# Mutating a nanobody against a DUF1488 family protein

Target, a DUF1488 family protein from *Paraburkholderia tropica*: MLFEWRSVGMQIRFSREAVRFSPGGILFDAWIDDVPLVCEISSEALIEHFGASPSRTGCLIAFNAHRTEIEVVAARTIPHRVASGHCNIFRRDFHAITRTPSGQR

Starting nanobody, numbered sequentially: EVQLVESGGGLVQAGGSLRLFCAASGFTVSNSPMAWLRQAPGKRREWVALISSDGTISYAKSVKDRFTISRDNAKNTVSLQMNSLKPEDTAIYFCAKENHSGDTASLSWGQGTQVTVSS

This is the structural model for those sequences.
């Protein structure tokens, strides 16, 4: 059955509604083929990789400013990390992307 | 009703200066974190400057030491002084406010003001 599972495409979608704060970061909703899950990007990723001011508002601004890139990384991460309807996104997950020259990390 | 109206954009040569203004209504700027964002054609909207309720200020690396955010509580406005402008500063500039409702959060911003820096 492994071959048939591999031939099924995954469609990952992200909610564009308001987000929620958690003690560790920002929660945003997603679906795998209509099955809901929650993604959490760490405050560390927002502050250290995206240069967010270290506050809830600073993290929210950075999240909104980089939402497309965060969603791209989340979409790549979900298939091998989601557990019990939850997927954590850490600073290291952005290090694995082919980097473009930029003054903004 | 919360409203944010940006103004002061225009065309300027590289090395020049502009001052942007954000007129706020429906809330008090001194009680909210306020930010400037920008979006160049074909690029993501990016953070430029933040001033928190307590007056703590931060800037994106690309604009630090060239741009200054400030508040005028009497006029209920936020401004962005932009000096030493570069062509890569060309963008639509937005004034942004955080909204809170229970455990959810979002940003509001105005229609934006165009800044064009010619080389």
């Amino acid at each position: 059955m492994l071959f048939e599972w591999r031939s099924v495409g995954m469609q990952i979608r992200f909610s564009r509604e308001a987000v929620r704060f958690s003690p560790g970061g920002i929660l945003f909703d997603a679906w795998i083929d209509d099955v809901p899950l929650v993604c959490e990007i760490s405050s560390e990723a927002l502050i250290e990789h995206f240069g967010a001011s270290p506050s809830r508002t600073g993290c929210l601004i950075a999240f909104n400013a980089h939402r497309t890139e965060i969603e791209v990384v989340a979409a790549r991460t979900i298939p091998h990390r989601v557990a019990s309807g939850h997927c954590n996104i850490f600073r290291r997950d952005f290090h694995a992307i082919t980097r473009t020259p930029s003054g903004q990390r | 009703e919360v409203q944010l109206v940006e103004s002061g954009g225009g065309l300027v040569q590289a090395g020049g200066s502009l001052r942007l203004f954000c007129a706020a209504s429906g809330f008090t700027v001194s009680n909210s974190p306020m930010a400037w964002l920008r979006q160049a054609p074909g690029k993501r909207r990016e953070w430029v400057a933040l001033i928190s309720s307590d007056g703590t200020i931060s800037y994106a690396k690309s604009v630090k030491d060239r741009f200054t955010i400030s508040r005028d509580n009497a006029k209920n406005t936020v401004s962005l002084q932009m000096n030493s402008l570069k062509p890569e500063d060309t963008a639509i500039y937005f004034c942004a406010k955080e909204n809170h409702s229970g455990d959810t959060a979002s940003l509001s911003w105005g229609q934006g003001t165009q800044v064009t820096v010619s080389s």

All structures and binding outcomes here are computed predictions, untested by experiment.

## E98L/S106M

Computationally, the E98L/S106M mutant binds far less favorably than the starting nanobody, our first template. Binder Glu98, in CDR3, hydrogen-bonds to target Thr57 and rests against it and Leu60, while binder Ser106 only grazes the target. The mutant has no reliable pose. Losing the polar glutamate may be responsible, but the two mutations are not separated.

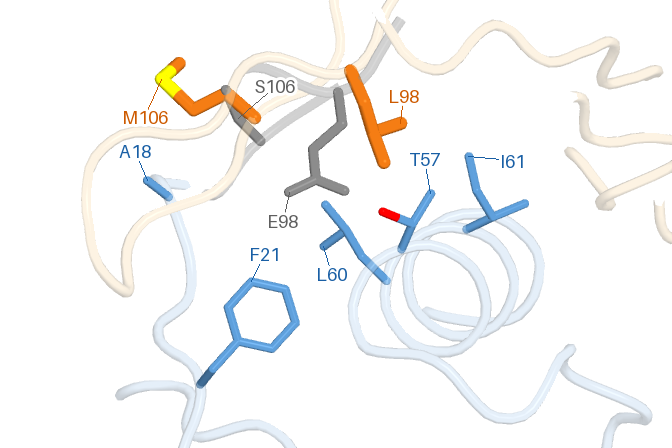
E98L/S106M, with old side chains gray, new ones orange, and target residues, including Ala18, Thr57 and Leu60, blue. These views use one predicted model apiece and draw its polar contacts as dashes; the discussion ignores those that don't recur across predictions.

## A35L/L50F

Given A35L/L50F, the binder will likely bind much worse. In the template, CDR1 Ala35 just reaches target Ile61, and CDR2 Leu50 lies against target Thr57. Both mutations add bulk facing a target helix, so crowding is plausible, though no dependable model of the complex shows it.

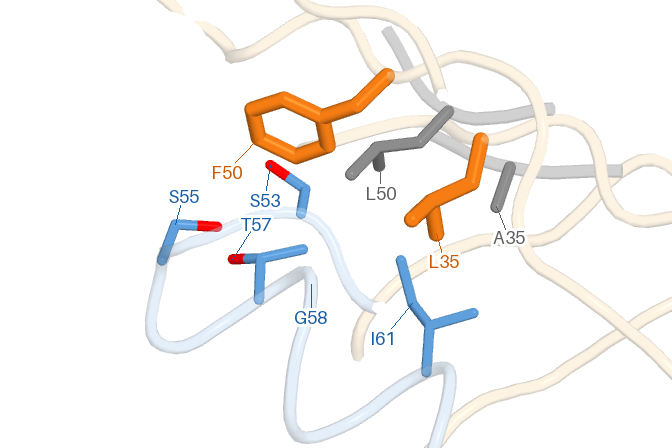
A35L/L50F beside target Thr57, Gly58 and Ile61.

## S106T

S106T is predicted to weaken binding. Ser106 in CDR3 brushes target Ala18 and Leu60, whereas threonine sits more fully against Ala18. The contacts do not explain the loss, and closer packing need not mean a better design.

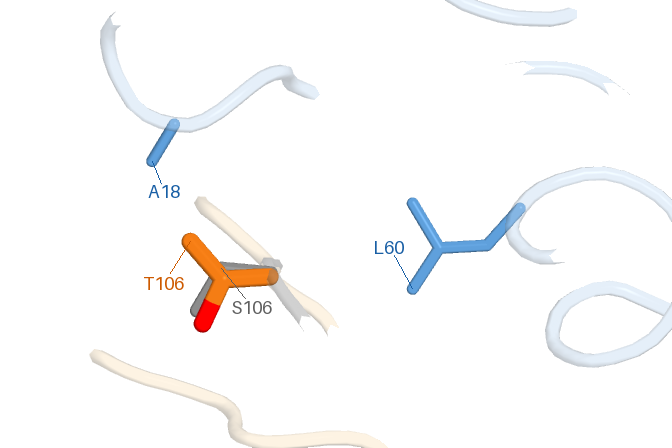
S106T with target Ala18 and Leu60.

## T56S/S58T

The computed verdict on T56S/S58T is roughly neutral for binding, so the template stays. In CDR2, position 56 makes no lasting target contact with either side chain. The new Thr58 turns a glancing contact with target Ser53 into a hydrogen bond, but framework Arg44 loses its bond to target His66, perhaps offsetting the gain.

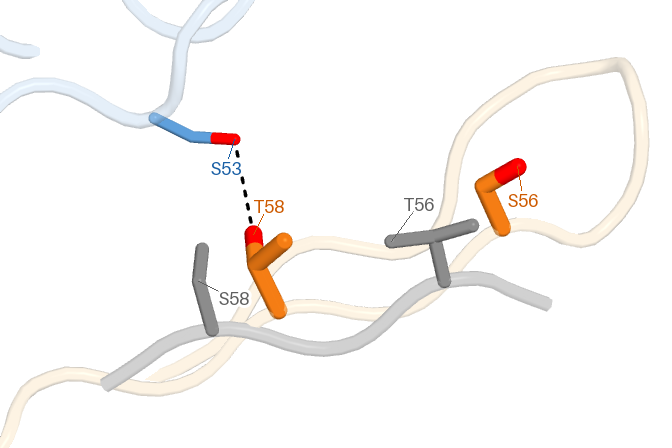
T56S/S58T with target Ser53.

## S58T/H100T

All told, the S58T/H100T mutant is predicted to bind more strongly, and it becomes the template. Binder Thr58 again hydrogen-bonds to target Ser53. In CDR3, His100 lay against target Phe21, while the smaller Thr100 only skims target Arg56. Since S58T also appears in the preceding neutral pair, its partner mutation seems to matter, although the contacts reveal no advantage for Thr100.

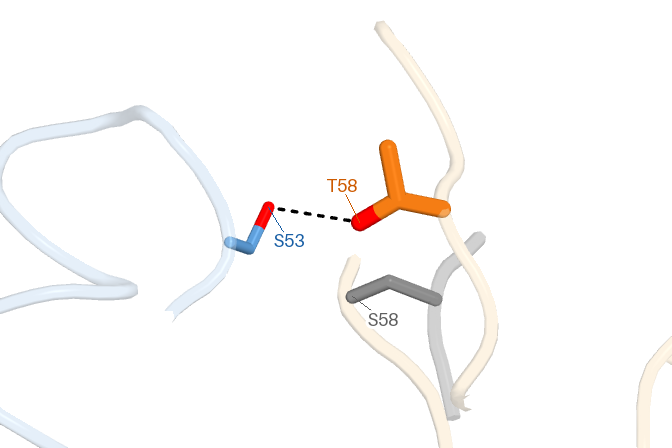
S58T with target Ser53.

## L50Q/A105L

Computationally, L50Q/A105L binds far less favorably than the new template. Binder Leu50 normally meets target Thr57, and Ala105 lies against target Phe21 while its backbone hydrogen-bonds to that of target Val19. The mutant cannot be placed with confidence. Glutamine may be too polar for its site, or leucine too large to let the backbones pair.

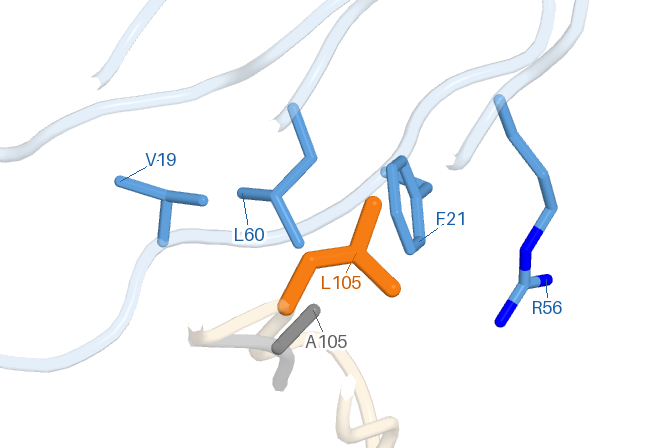
A105L, laid onto the template's pose, with target Val19, Phe21, Arg56 and Leu60.

## L107Q

With L107Q, the binder is expected to bind much worse. Leu107 in CDR3 nestles against Leu60, Ile61 and Asn64 on the target helix, and the mutant finds no convincing pose. This single mutation suggests that a polar amide is a poor substitute for leucine on this largely hydrophobic patch.

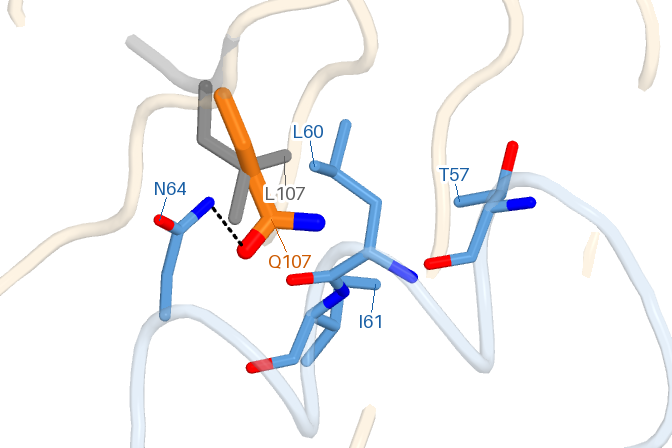
L107Q with target Leu60, Ile61 and Asn64.

## T104S/L107N

T104S/L107N is predicted to weaken binding. Binder Thr104 had only slight contacts, whereas Ser104 hydrogen-bonds to the backbone of target Val19. Binder Asn107 keeps leucine's neighbors and adds a hydrogen bond to target Asn64. Framework Arg45 and Trp109 also gain contacts, though binder Glu98 leaves target Phe21. The new bonds may not repay the cost of burying a polar group at 107.

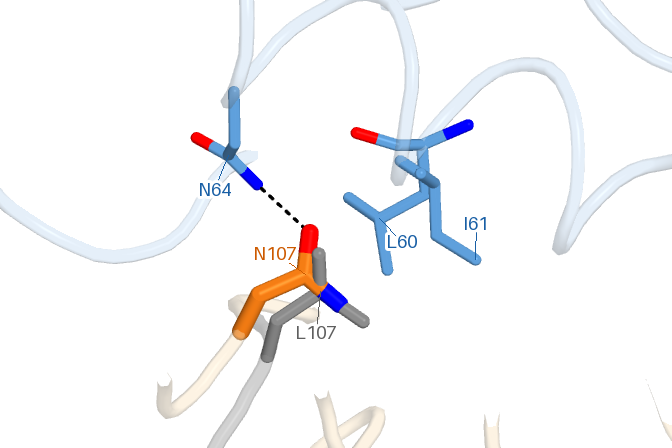
L107N with target Leu60, Ile61 and Asn64.

## T104R

The modelled verdict on T104R is stabilizing for binding, and the mutation joins the template. Binder Thr104 only skirted target Ala18, Val19 and Arg20. Arginine lies along Ala18 and Arg20, hydrogen-bonds to the Ala18 backbone and forms a salt bridge with target Asp29. Binder Asp103 now meets Arg20 too. These gains apparently outweigh the repulsion between the two nearby arginines.

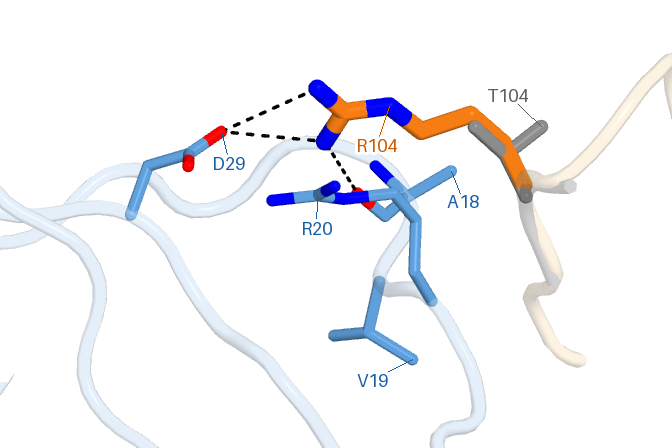
T104R with target Ala18, Val19, Arg20 and Asp29.

## L50I/T58D

Overall, the L50I/T58D mutant is predicted to bind more strongly, and both mutations are carried forward. Binder Leu50 leaned on target Thr57, while the differently branched Ile50 meets the more hydrophobic target Ile61. Binder Asp58 keeps the hydrogen bond to target Ser53 and adds packing against it. Either change, or both, could supply the gain.

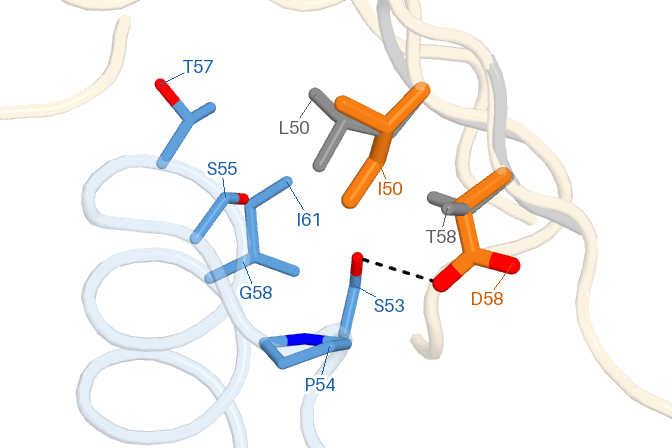
L50I/T58D with target Ser53, Thr57 and Ile61.

## E98P/R104Y

In the computation, E98P/R104Y binds less favorably than the template. Binder Glu98 by now forms a salt bridge with target Arg56, hydrogen-bonds to Thr57 and contacts Phe21 and Leu60. Proline makes only faint contact. Binder Tyr104 still rests on target Arg20 but lacks arginine's bonds to Ala18 and Asp29. Removing both charges probably costs more than is gained elsewhere, including a salt bridge from framework Arg44 to target Glu69.

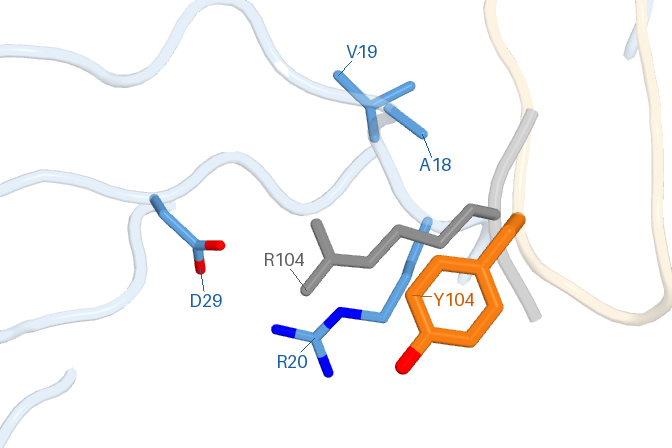
R104Y with target Ala18, Arg20 and Asp29.

## A35L/L107N

If the binder is given A35L/L107N, it will likely bind far worse. Template residues Ala35 and Leu107 both face target Ile61, and the mutant yields no trustworthy pose. Each mutation has already appeared in an unfavorable pair. Excess bulk at 35 and polarity at 107 are both suspects, but neither mutation is tested alone.

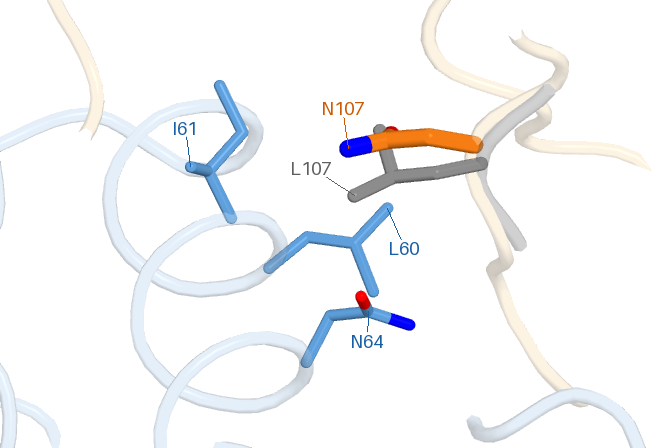
L107N, laid onto the template's pose, with target Leu60, Ile61 and Asn64.

## E98Q/A105S

E98Q/A105S is predicted to weaken binding greatly. The binder shifts, and Gln98 and Ser105 both hydrogen-bond to target Asn64. Gone are the glutamate's links to target Arg56 and Thr57 and the backbone pairing with Val19. Despite some new framework contacts, binder Leu37 leaves target Ile61, and Arg104 loses its bond to target Ala18. Even conservative mutations can rearrange a modelled interface.

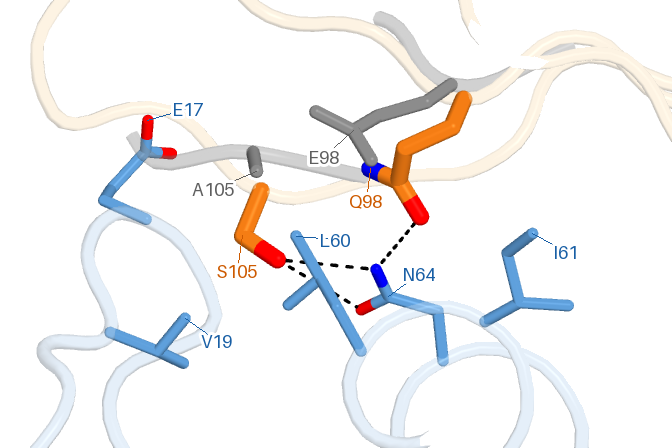
E98Q/A105S, with the template laid onto the new pose, beside target Val19, Leu60, Ile61 and Asn64.

## E98Y

The computed verdict on E98Y is strongly destabilizing for binding. No credible pose emerges, so tyrosine's contacts are unknown. A large, neutral ring cannot reproduce binder Glu98's salt bridge to target Arg56 and may fit poorly beside Phe21 and Leu60. A need for the carboxylate would also fit the leucine, proline and glutamine mutants.

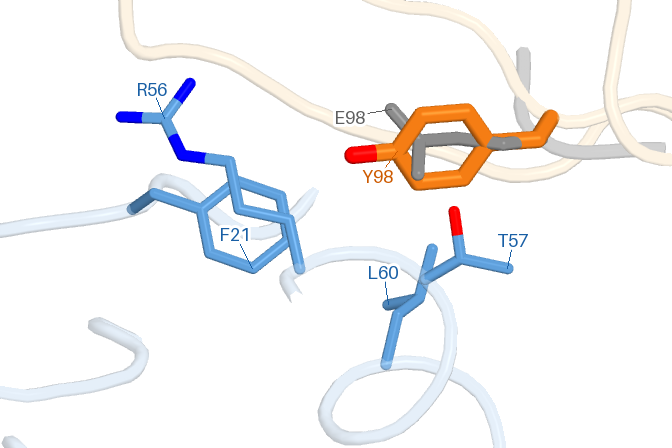
E98Y with target Phe21, Arg56, Thr57 and Leu60.

## R104K/L107I

On balance, the R104K/L107I mutant is expected to bind more weakly. Binder Ile107 keeps leucine's partners, but Lys104 retains only packing against target Ala18, and binder Glu98 loses target Phe21. Positive charge alone seems unable to replace arginine's reach and hydrogen bonding, though isoleucine may share the blame.

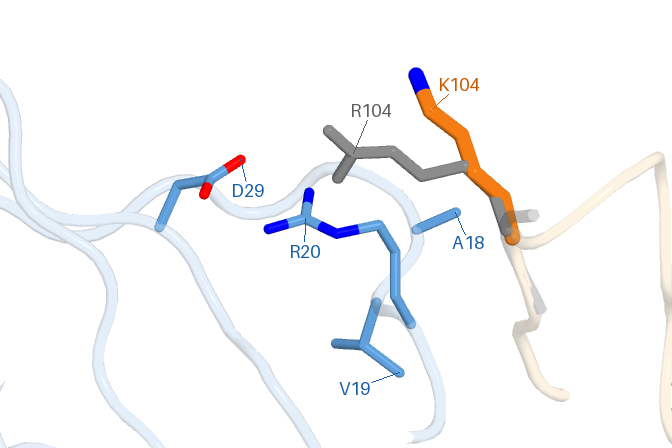
R104K with target Ala18, Arg20 and Asp29.

## S106R

Computationally, S106R binds comparably to the template, which is retained. Binder Ser106 now sits against target Ala18, and arginine does the same without finding a charged partner. Its extra length appears tolerated but unused.

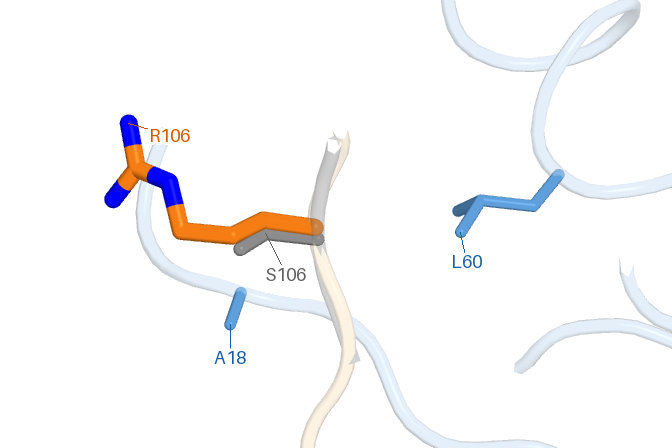
S106R with target Ala18 and Leu60.

## A35V/R104S

Given A35V/R104S, the binder will likely bind much worse. Binder Val35 meets target Ile61 more fully than alanine did, but Ser104 hardly reaches the target and has no salt bridge to Asp29. Binder Leu107 and Trp109 also lose target Asn64. Removing the arginine is a plausible cause, although added bulk at 35 may contribute.

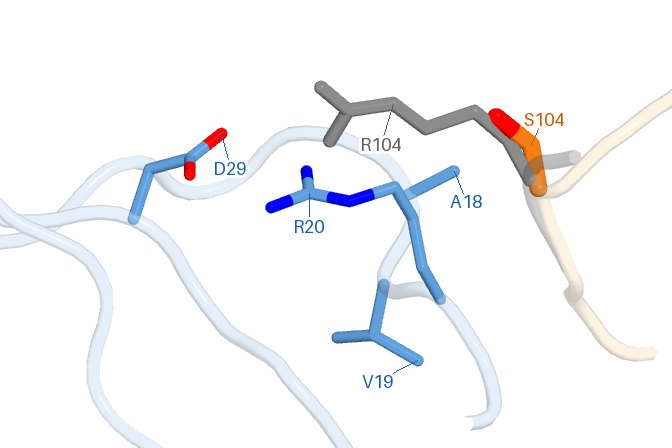
R104S with target Ala18, Val19, Arg20 and Asp29.

## L50I/S58D/H100T/T104R

The best design carries these mutations and is predicted to bind far better than the starting nanobody, with a confidently modelled interface.

Its sequence: EVQLVESGGGLVQAGGSLRLFCAASGFTVSNSPMAWLRQAPGKRREWVAIISSDGTIDYAKSVKDRFTISRDNAKNTVSLQMNSLKPEDTAIYFCAKENTSGDRASLSWGQGTQVTVSS

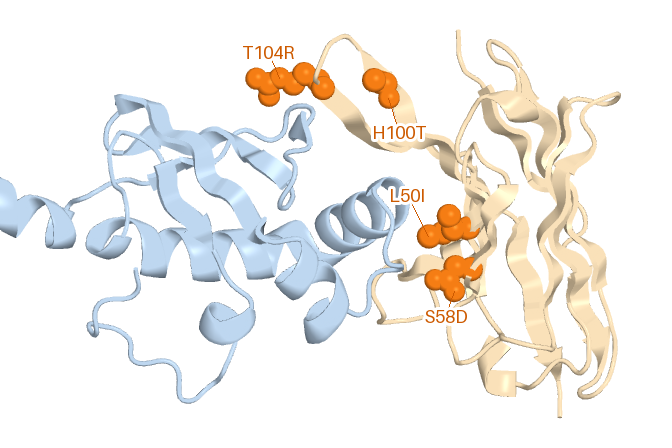
The whole final complex, with the target pale blue, the binder pale orange and side chains that differ from the start as orange spheres.

## What this target wants from a binder

The predictions favor a CDR3 with well-placed charges: Glu98 for target Arg56 and Thr57, and Arg104 for target Asp29 and the Ala18 backbone. They also favor hydrophobic Leu107 against target Leu60 and Ile61. Single mutations support each of these choices.

Less certainly, paired mutations point to a small Ala105 where the backbone meets target Val19, an aliphatic Ile50 against target Ile61, and a short hydrogen-bonding residue such as Asp58 beside target Ser53. In the model, framework Leu37, Arg44, Trp47 and Trp109 extend the interface, though none is varied.

The predictions argue against removing the charge at binder position 98, replacing Arg104 or putting a polar amide at 107. Enlarging Ala35 or Ala105 also looks risky, and neither threonine nor arginine improves on Ser106. An added contact is worth pursuing mainly when the existing salt bridges, backbone pairing and hydrophobic packing survive it.